Designing a minibinder against a MutS-like N-terminal domain protein

The target is the DNA mismatch repair protein MutS-like N-terminal domain-containing protein of Bacteroides reticulotermitis, and the sequence used may cover only one domain of it. Its binding site combines strands, loops and helical residues.

Target sequence: MELREKLKITASDAHHIHLFKEGTFWKAYEGSAYLFIKFVRAYKPIKKTVKCVKSSVVSMGFPGHVLDSILEDVHLISQTDDYCVVSCTEDTYSENDFLLWKDTIEEQPLMVGKQIQKSAPVVEEKTSHAELIERIRNFRIESNTPLGCMLFLMEIQKDLNGTV

The starting binder is a helical protein of 88 residues: NNYRRRLKRLLERFMEKIDELLEKMGDVDKAMSIYNAALDFAELMKKGKVEEAREFLEGFKEDAKKEKVLVDFAEIFEEAFNEYLKLQ

The two are predicted to dock like this:
């Protein structure tokens, strides 16, 4: 089943969550990703521009073994070997809310981890170092995920590299 | 107190190891899917759901038999779980 067909299926039945098996992983797209993240589990989505559909597409996924635990938390509507339809207990899908949520997601690639790895020089100096140190001191690591910490560090490194 | 601080540090180290390995992956979709599984696993341990976390680890190891990219992650999951059991 190709991506365009998966998106069409998802859009045609927007009040349910459509899960597609892709190799060893399961994926949900667009409105299904939105409903899943909002009502089932707070997973992280990905937004990418997809050439074959000439638009941005939001998705989320998880490994195959996780499906059984998910099915304990939702109402199963239909299941085959590679396709699953579930509903959450709340039927609150709104296309406007989905689109607003989709706009808040940064488009890929966020996996430019090499920028984070290569930002270890201490050669720079500047008048703003005290300000950067204070921002780091006040950052609450325990209140953030590792991804959130990485994003904070990227911002610090951006300011540090732009300061002389 | 001591237990809460040690559990918090353990979970942070677990996620750090996961993130380090994810940064080396070229497949963004698979990387984010693995990250989501790591969040679920960490949450189970954080909530003290020991048997559910054990079942999760066993399931992840079964997936790793089918998907080679998961093997190194499964080792990280298992190391973290063994450390978690020592805190219990």
């Amino acid at each position: 089943m190709e991506l365009r067909e998966k998106l069409k299926i998802t859009a045609s039945d927007a009040h349910h969550i459509h899960l597609f098996k892709e190799g060893t992983f399961w994926k949900a797209y667009e409105g299904s990703a939105y409903l899943f993240i909002k009502f089932v589990r707070a997973y992280k989505p990905i937004k990418k521009t997809v050439k074959c559909v000439k638009s941005s597409v939001v998705s989320m996924g998880f490994p195959g073994h996780v499906l059984d635990s998910i099915l304990e938390d939702v109402h199963l509507i239909s299941q085959t070997d590679d396709y699953c339809v579930v509903s959450c207990t709340e039927d609150t899908y709104s296309e406007n809310d989905f689109l607003l949520w989709k706009d808040t997601i940064e488009e890929q690639p966020l996996m430019v981890g090499k920028q984070i790895q290569k930002s270890a020089p201490v050669v720079e100096e500047k008048t703003s170092h005290a300000e950067l140190i204070e921002r780091i001191r006040n950052f609450r690591i325990e209140s953030n995920t590792p991804l959130g910490c990485m994003l904070f560090l990227m911002e610090i490194q951006k300011d540090l590299n732009g300061t002389v | 107190n001591n237990y809460r601080r040690r559990l918090k540090r353990l979970l942070e180290r677990f996620m750090e190891k996961i993130d380090e390995l994810l940064e080396k992956m070229g497949d963004v979709d698979k990387a984010m899917s693995i990250y989501n599984a790591a969040l679920d696993f960490a949450e189970l341990m954080k909530k003290g759901k020991v048997e559910e976390a054990r079942e999760f680890l066993e399931g992840f190891k079964e997936d790793a038999k089918k998907e080679k990219v998961l093997v190194d992650f499964a080792e990280i999951f298992e190391e973290a779980f063994n450390e978690y059991l020592k805190l219990q």

On the target, the strands contribute F25, K27, I46, K48 and the stretch around G61 to P63. The loops supply T24 and R41 to K44, and G64, H65 and V66 are helical. The binder faces this surface mainly with helices 2 and 3.

Every structure and outcome here comes from computation, and no binding has been measured. Each round changes the running best, initially the starting design, and is compared with it.

Round 1. L70E is predicted to be strongly deleterious. Binder L70, in helix 4, lies against target F25. The glutamate still reaches the ring, but the pose shifts: binder F56 loses its backbone hydrogen bond to target H65, and binder D63 leaves target T24 and G64. A carboxylate is probably a poor substitute for leucine beside an aromatic ring.

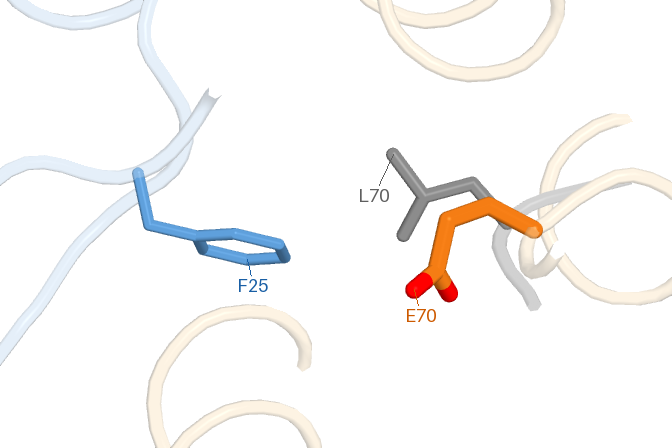
L70E beside target F25, with the old binder laid onto the new pose, the old side chain gray, the new one orange and target residues blue. These views use one predicted model apiece and draw its polar contacts as dashes; the text goes by what most predictions agree on, which may be fewer bonds.

Round 2. E23Y/A37Y comes out far behind in the prediction. Binder E23, in helix 1, starts with a hydrogen bond to target Q117, and A37, in helix 2, sits against target P63. With both tyrosines, the binder cannot be placed reliably. A large ring may not fit the alanine's space, though the effects of the two changes cannot be separated.

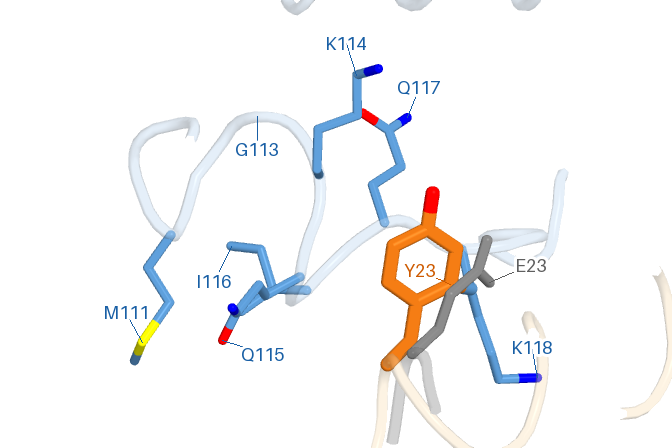
E23Y with target M111 and the stretch from G113 to K118.

Round 3. With A31Y/D40L, predicted affinity falls sharply. Both positions are in helix 2, where A31 has no consistent target contact and D40 forms a salt bridge with target R41 and a hydrogen bond with target Y43. The variant has no dependable binding pose. Leucine can make neither polar interaction, a plausible cause, but the added bulk at 31 could also contribute.

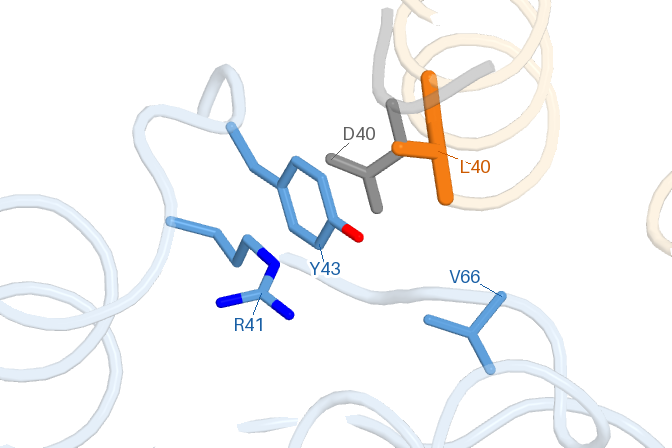
D40L with target R41, Y43 and V66.

Round 4. S33H gives a large predicted loss. Binder S33, in helix 2, nestles against target F25, G61 and F62 and hydrogen bonds to the F62 backbone. With histidine, the modelled complex becomes uncertain. Serine is small enough to bring a hydroxyl close to the target's main chain, and an imidazole probably needs more room than this spot offers.

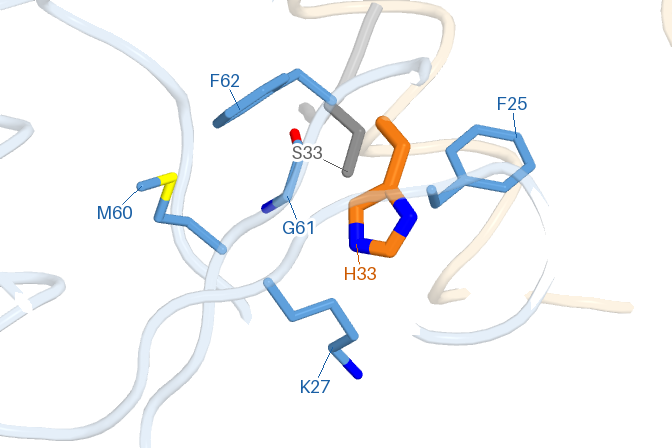
S33H with target F25, K27, M60, G61 and F62.

Round 5. Y35F is predicted to weaken binding greatly. Binder Y35, in helix 2, rests against target K44. Phenylalanine keeps that contact and adds target L151 and M154, while binder helix 1 meets target P146, C149 and M150. In this shifted pose, binder I34 parts from target F25 and binder D63 from target T24. The new hydrophobic contacts apparently do not compensate, though the contacts do not show why the hydroxyl matters.

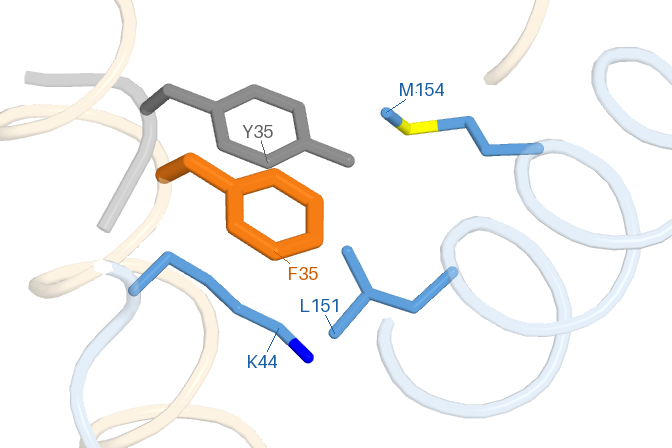
Y35F with target K44, L151 and M154, the old binder laid onto the new pose.

Round 6. V28L/E67T comes out behind in the prediction. Binder V28, in helix 2, touches target I46, Q108 and M111, whereas leucine touches I46, P109 and V112. In the binder's loop after helix 3, threonine retains the hydrogen bond from E67 to target T24 but loses its packing against T24 and F25. The pose moves, and binder D63 also loses T24. The shorter side chain at 67 may cover this patch less well, but either change could be responsible.

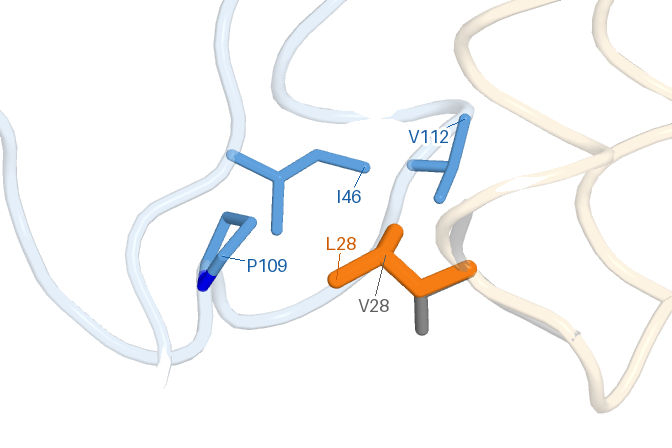
V28L with target I46, P109 and V112, the old binder laid onto the new pose.

Round 7. F60M/V69S is predicted to be beneficial. At binder position 60, in helix 3, methionine lies against target H65 just as phenylalanine does. Position 69, in helix 4, has no consistent target contact as either valine or serine. A flexible methionine might fit the histidine more comfortably, but the contacts do not explain the gain, and neither change is tested alone. Both are carried forward in the new running best.

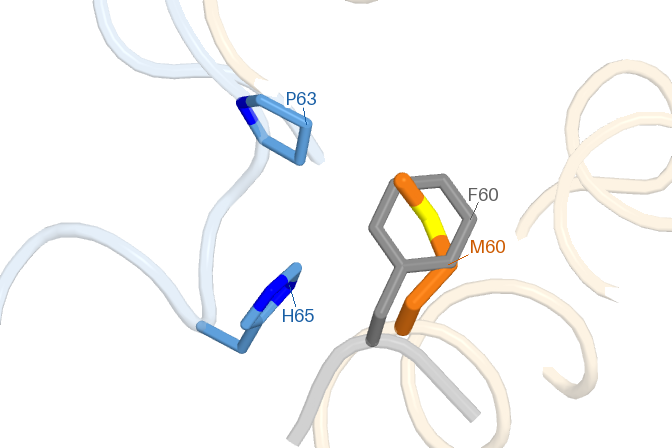
F60M with target P63 and H65.

Round 8. Predicted affinity drops steeply with I34L. Both isomers touch target F25 from binder helix 2. Binder E67 gains a hydrogen bond to target T24, but D40 loses packing against target R41, F56 its backbone hydrogen bond to target H65, and D63 its contact with T24. Moving the side chain's branch point seems to disturb the fit across the interface, suggesting that shape matters here as well as hydrophobicity.

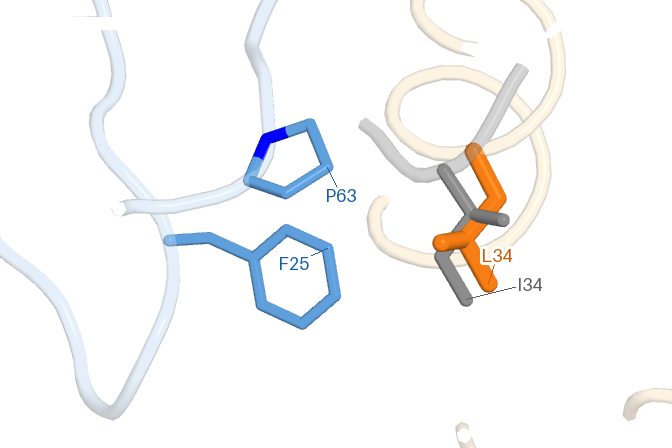
I34L with target F25 and P63.

Round 9. K46R is predicted to be neutral. Neither lysine nor arginine at this position in binder helix 2 makes a lasting target contact, although the pose shifts. That fits a swap that preserves charge outside the main interface. The running best keeps K46.

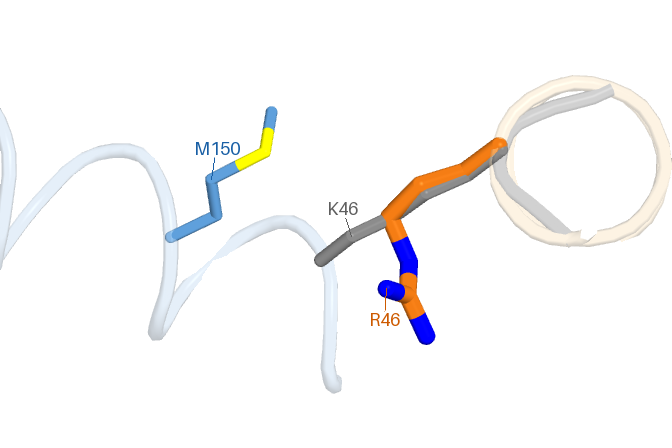
K46R with target M150, the old binder laid onto the new pose.

Round 10. M60E produces a large predicted loss. Binder M60 lies against target H65, and with glutamate no reliable complex emerges. Since phenylalanine and methionine both support this contact, the position seems to need a nonpolar surface. A partly buried carboxylate would be costly to strip of water.

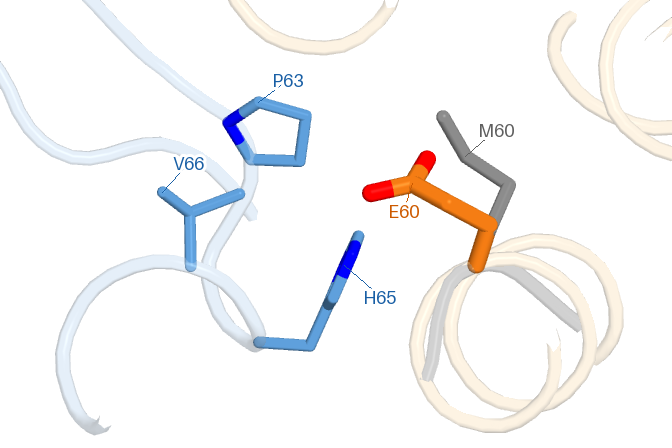
M60E with target P63, H65 and V66, the variant laid onto the earlier design's pose.

Round 11. F56M/K66Q falls far behind in the prediction. Both changes are in helix 3. Binder F56 contacts target H65 and V66, and its backbone hydrogen bonds to H65; methionine retains only the packing against H65. Binder K66 grazes target T24, while glutamine makes no regular contact. The pose shifts, and binder Y35 loses target I116. Removing the ring looks the likelier cause, but that change is not isolated.

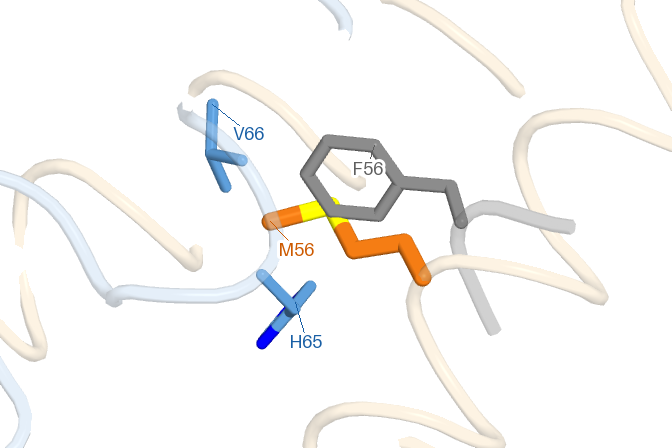
F56M with target H65 and V66.

Round 12. D63L is predicted to weaken binding severely. From helix 3, binder D63 touches target T24 and H65 and hydrogen bonds to the backbone of G64 and H65, as well as to the histidine itself. The leucine variant has no trustworthy pose. Aspartate is well suited to accepting hydrogen bonds from exposed amides at the start of a helix, and leucine, though similarly shaped, cannot do so.

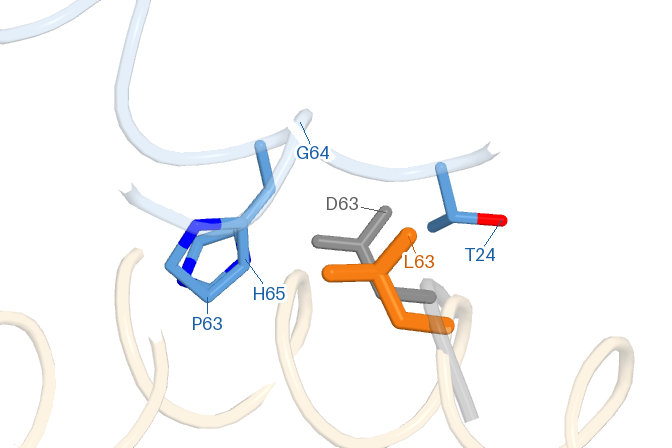
D63L with target T24, P63, G64 and H65, the variant laid onto the earlier design's pose.

Round 13. For S33A/D63E, the predicted loss is large. Alanine at binder position 33 still touches target F25, G61 and F62 but lacks the hydrogen bond to the F62 backbone. Glutamate at 63 touches only target G64, and the aspartate's hydrogen bonds disappear. Binder V28 also loses target I46, and binder F56 its backbone bond to target H65. These conservative changes remove polar anchors in both helices, so their shares of the loss are unknown.

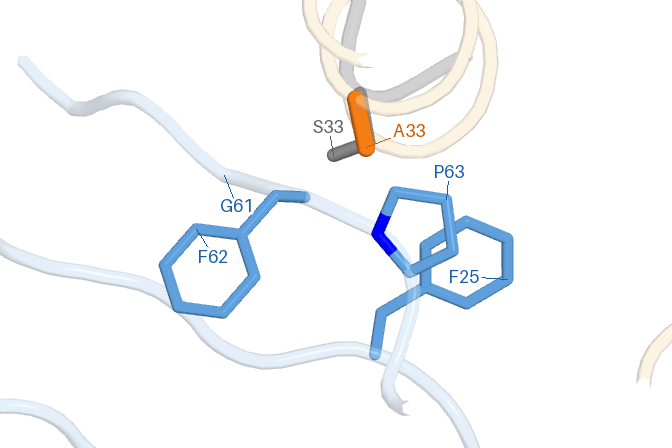
S33A with target F25, G61, F62 and P63.

Round 14. M60Y/D63S is strongly deleterious in the prediction. Both binder positions normally meet target H65, and the variant cannot be docked with any certainty. Serine may be too short to replace the aspartate's hydrogen bonds. Tyrosine at 60 cannot be judged separately, especially as the similar phenylalanine is tolerated there.

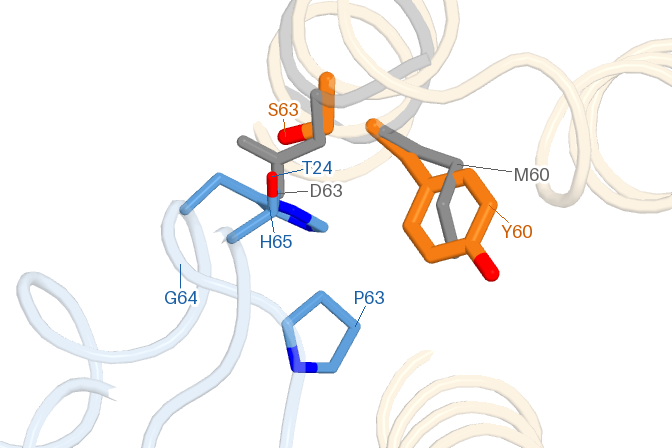
M60Y/D63S with target T24, P63, G64 and H65, the variant laid onto the earlier design's pose.

Round 15. D63H sends predicted affinity far down. The binder aspartate's bonds to target G64 and H65 give way to an unsettled pose. Histidine can form hydrogen bonds, so polarity alone seems insufficient. Taken with the leucine, glutamate and serine variants, this points to a need for a carboxylate at aspartate's particular reach.

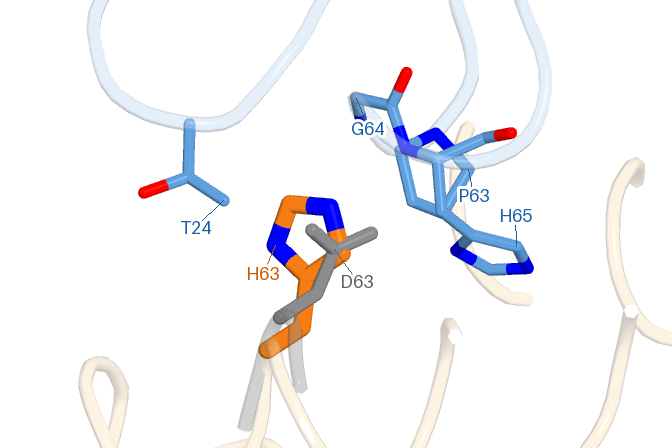
D63H with target T24, P63, G64 and H65, the variant laid onto the earlier design's pose.

Round 16. E67L comes out far behind in the prediction. In the running best, binder E67 lies against target T24 and F25; with leucine, no convincing placement is found. The contacts alone do not explain so large an effect. This loop position may prefer a long polar side chain that can lie along the ring while keeping its tip in water, which would also fit the earlier threonine variant.

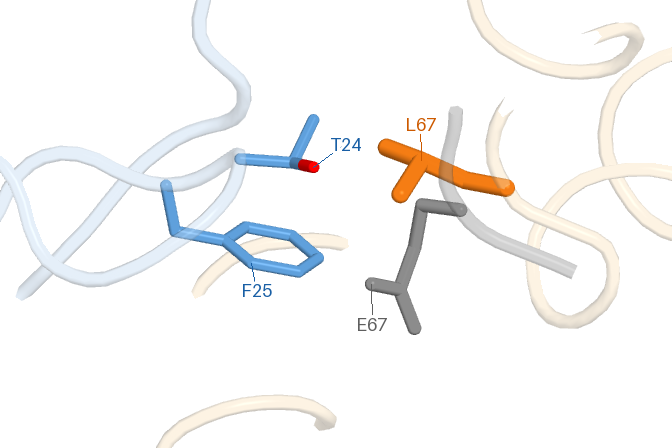
E67L with target T24 and F25, the variant laid onto the earlier design's pose.

Round 17. M32A is predicted to strengthen binding. Binder M32, in helix 2, reaches target K44, I46, V112 and I116, while alanine touches only I46. The smaller side chain may relieve crowding, and alanine also favors helix formation, so a reduced contact surface need not be a cost. This variant becomes the running best.

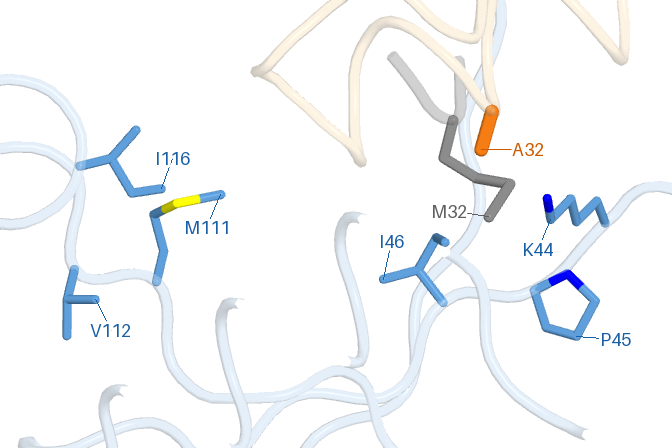
M32A with target K44, P45, I46, M111, V112 and I116.

Round 18. S33Y brings a large predicted loss. Tyrosine keeps the binder serine's contacts with target F25, G61 and F62, adds target K27 and M60, and trades the F62 backbone hydrogen bond for one to K27. The pose shifts, breaking binder D29's salt bridge to K27, I34's contact with target F25 and Y35's with target K44. The ring seems to fit only by displacing helix 2. Like histidine earlier, it is probably too bulky.

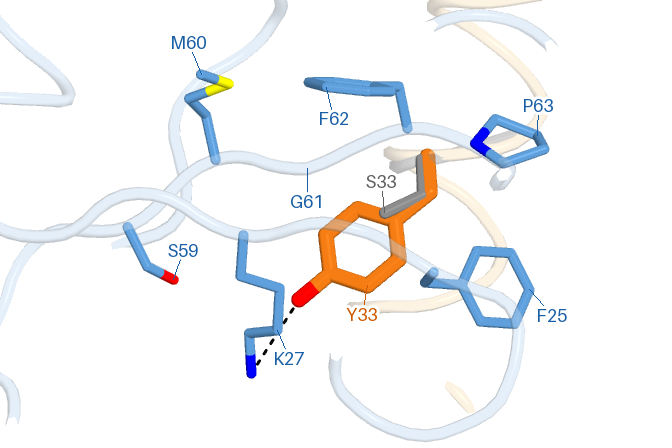
S33Y with target F25, K27 and the stretch from S59 to P63.

The best design overall is the round 17 variant, carrying M32A/F60M/V69S. It shows a large predicted gain over the start, and its interface is modelled with confidence.

Final sequence: NNYRRRLKRLLERFMEKIDELLEKMGDVDKAASIYNAALDFAELMKKGKVEEAREFLEGMKEDAKKEKSLVDFAEIFEEAFNEYLKLQ

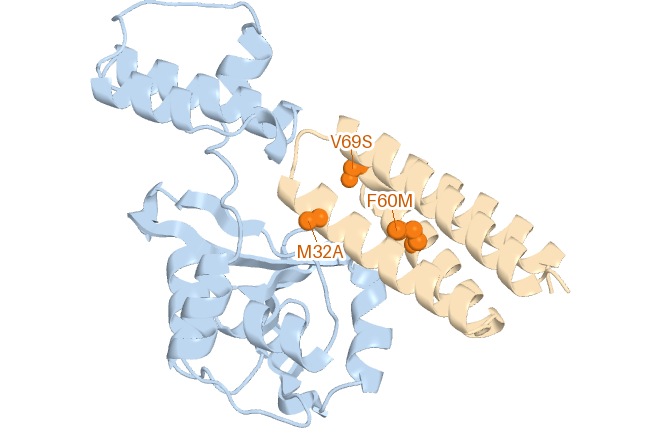
The whole final complex, with the target pale blue, the binder pale orange and the side chains that differ from the start as orange spheres.

For this target, the predictions favor precisely sized polar groups that reach its backbone: serine at binder position 33 for target F62, and aspartate at 63 for target G64 and H65. Binder N36 also bonds to the backbone of target K44 and G61, and D29 pairs with target K27 and K48, though neither is varied. Binder D40 complements target R41 and Y43, but is changed only as part of a pair.

Around these anchors, the predictions favor binder I34, L70 and the long polar E67 against target F25, and tyrosine at 35 against target K44. Target H65 is best served by nonpolar side chains, with F56 and M60 in the best design. Alanine is preferred to methionine at binder position 32, and probably suits 37 too. Changes to avoid are rings at 33, glutamate at 60 or 70, leucine at 34 or 67, and replacement of D63. Extra contacts are not favored when they pull the binder away from this arrangement.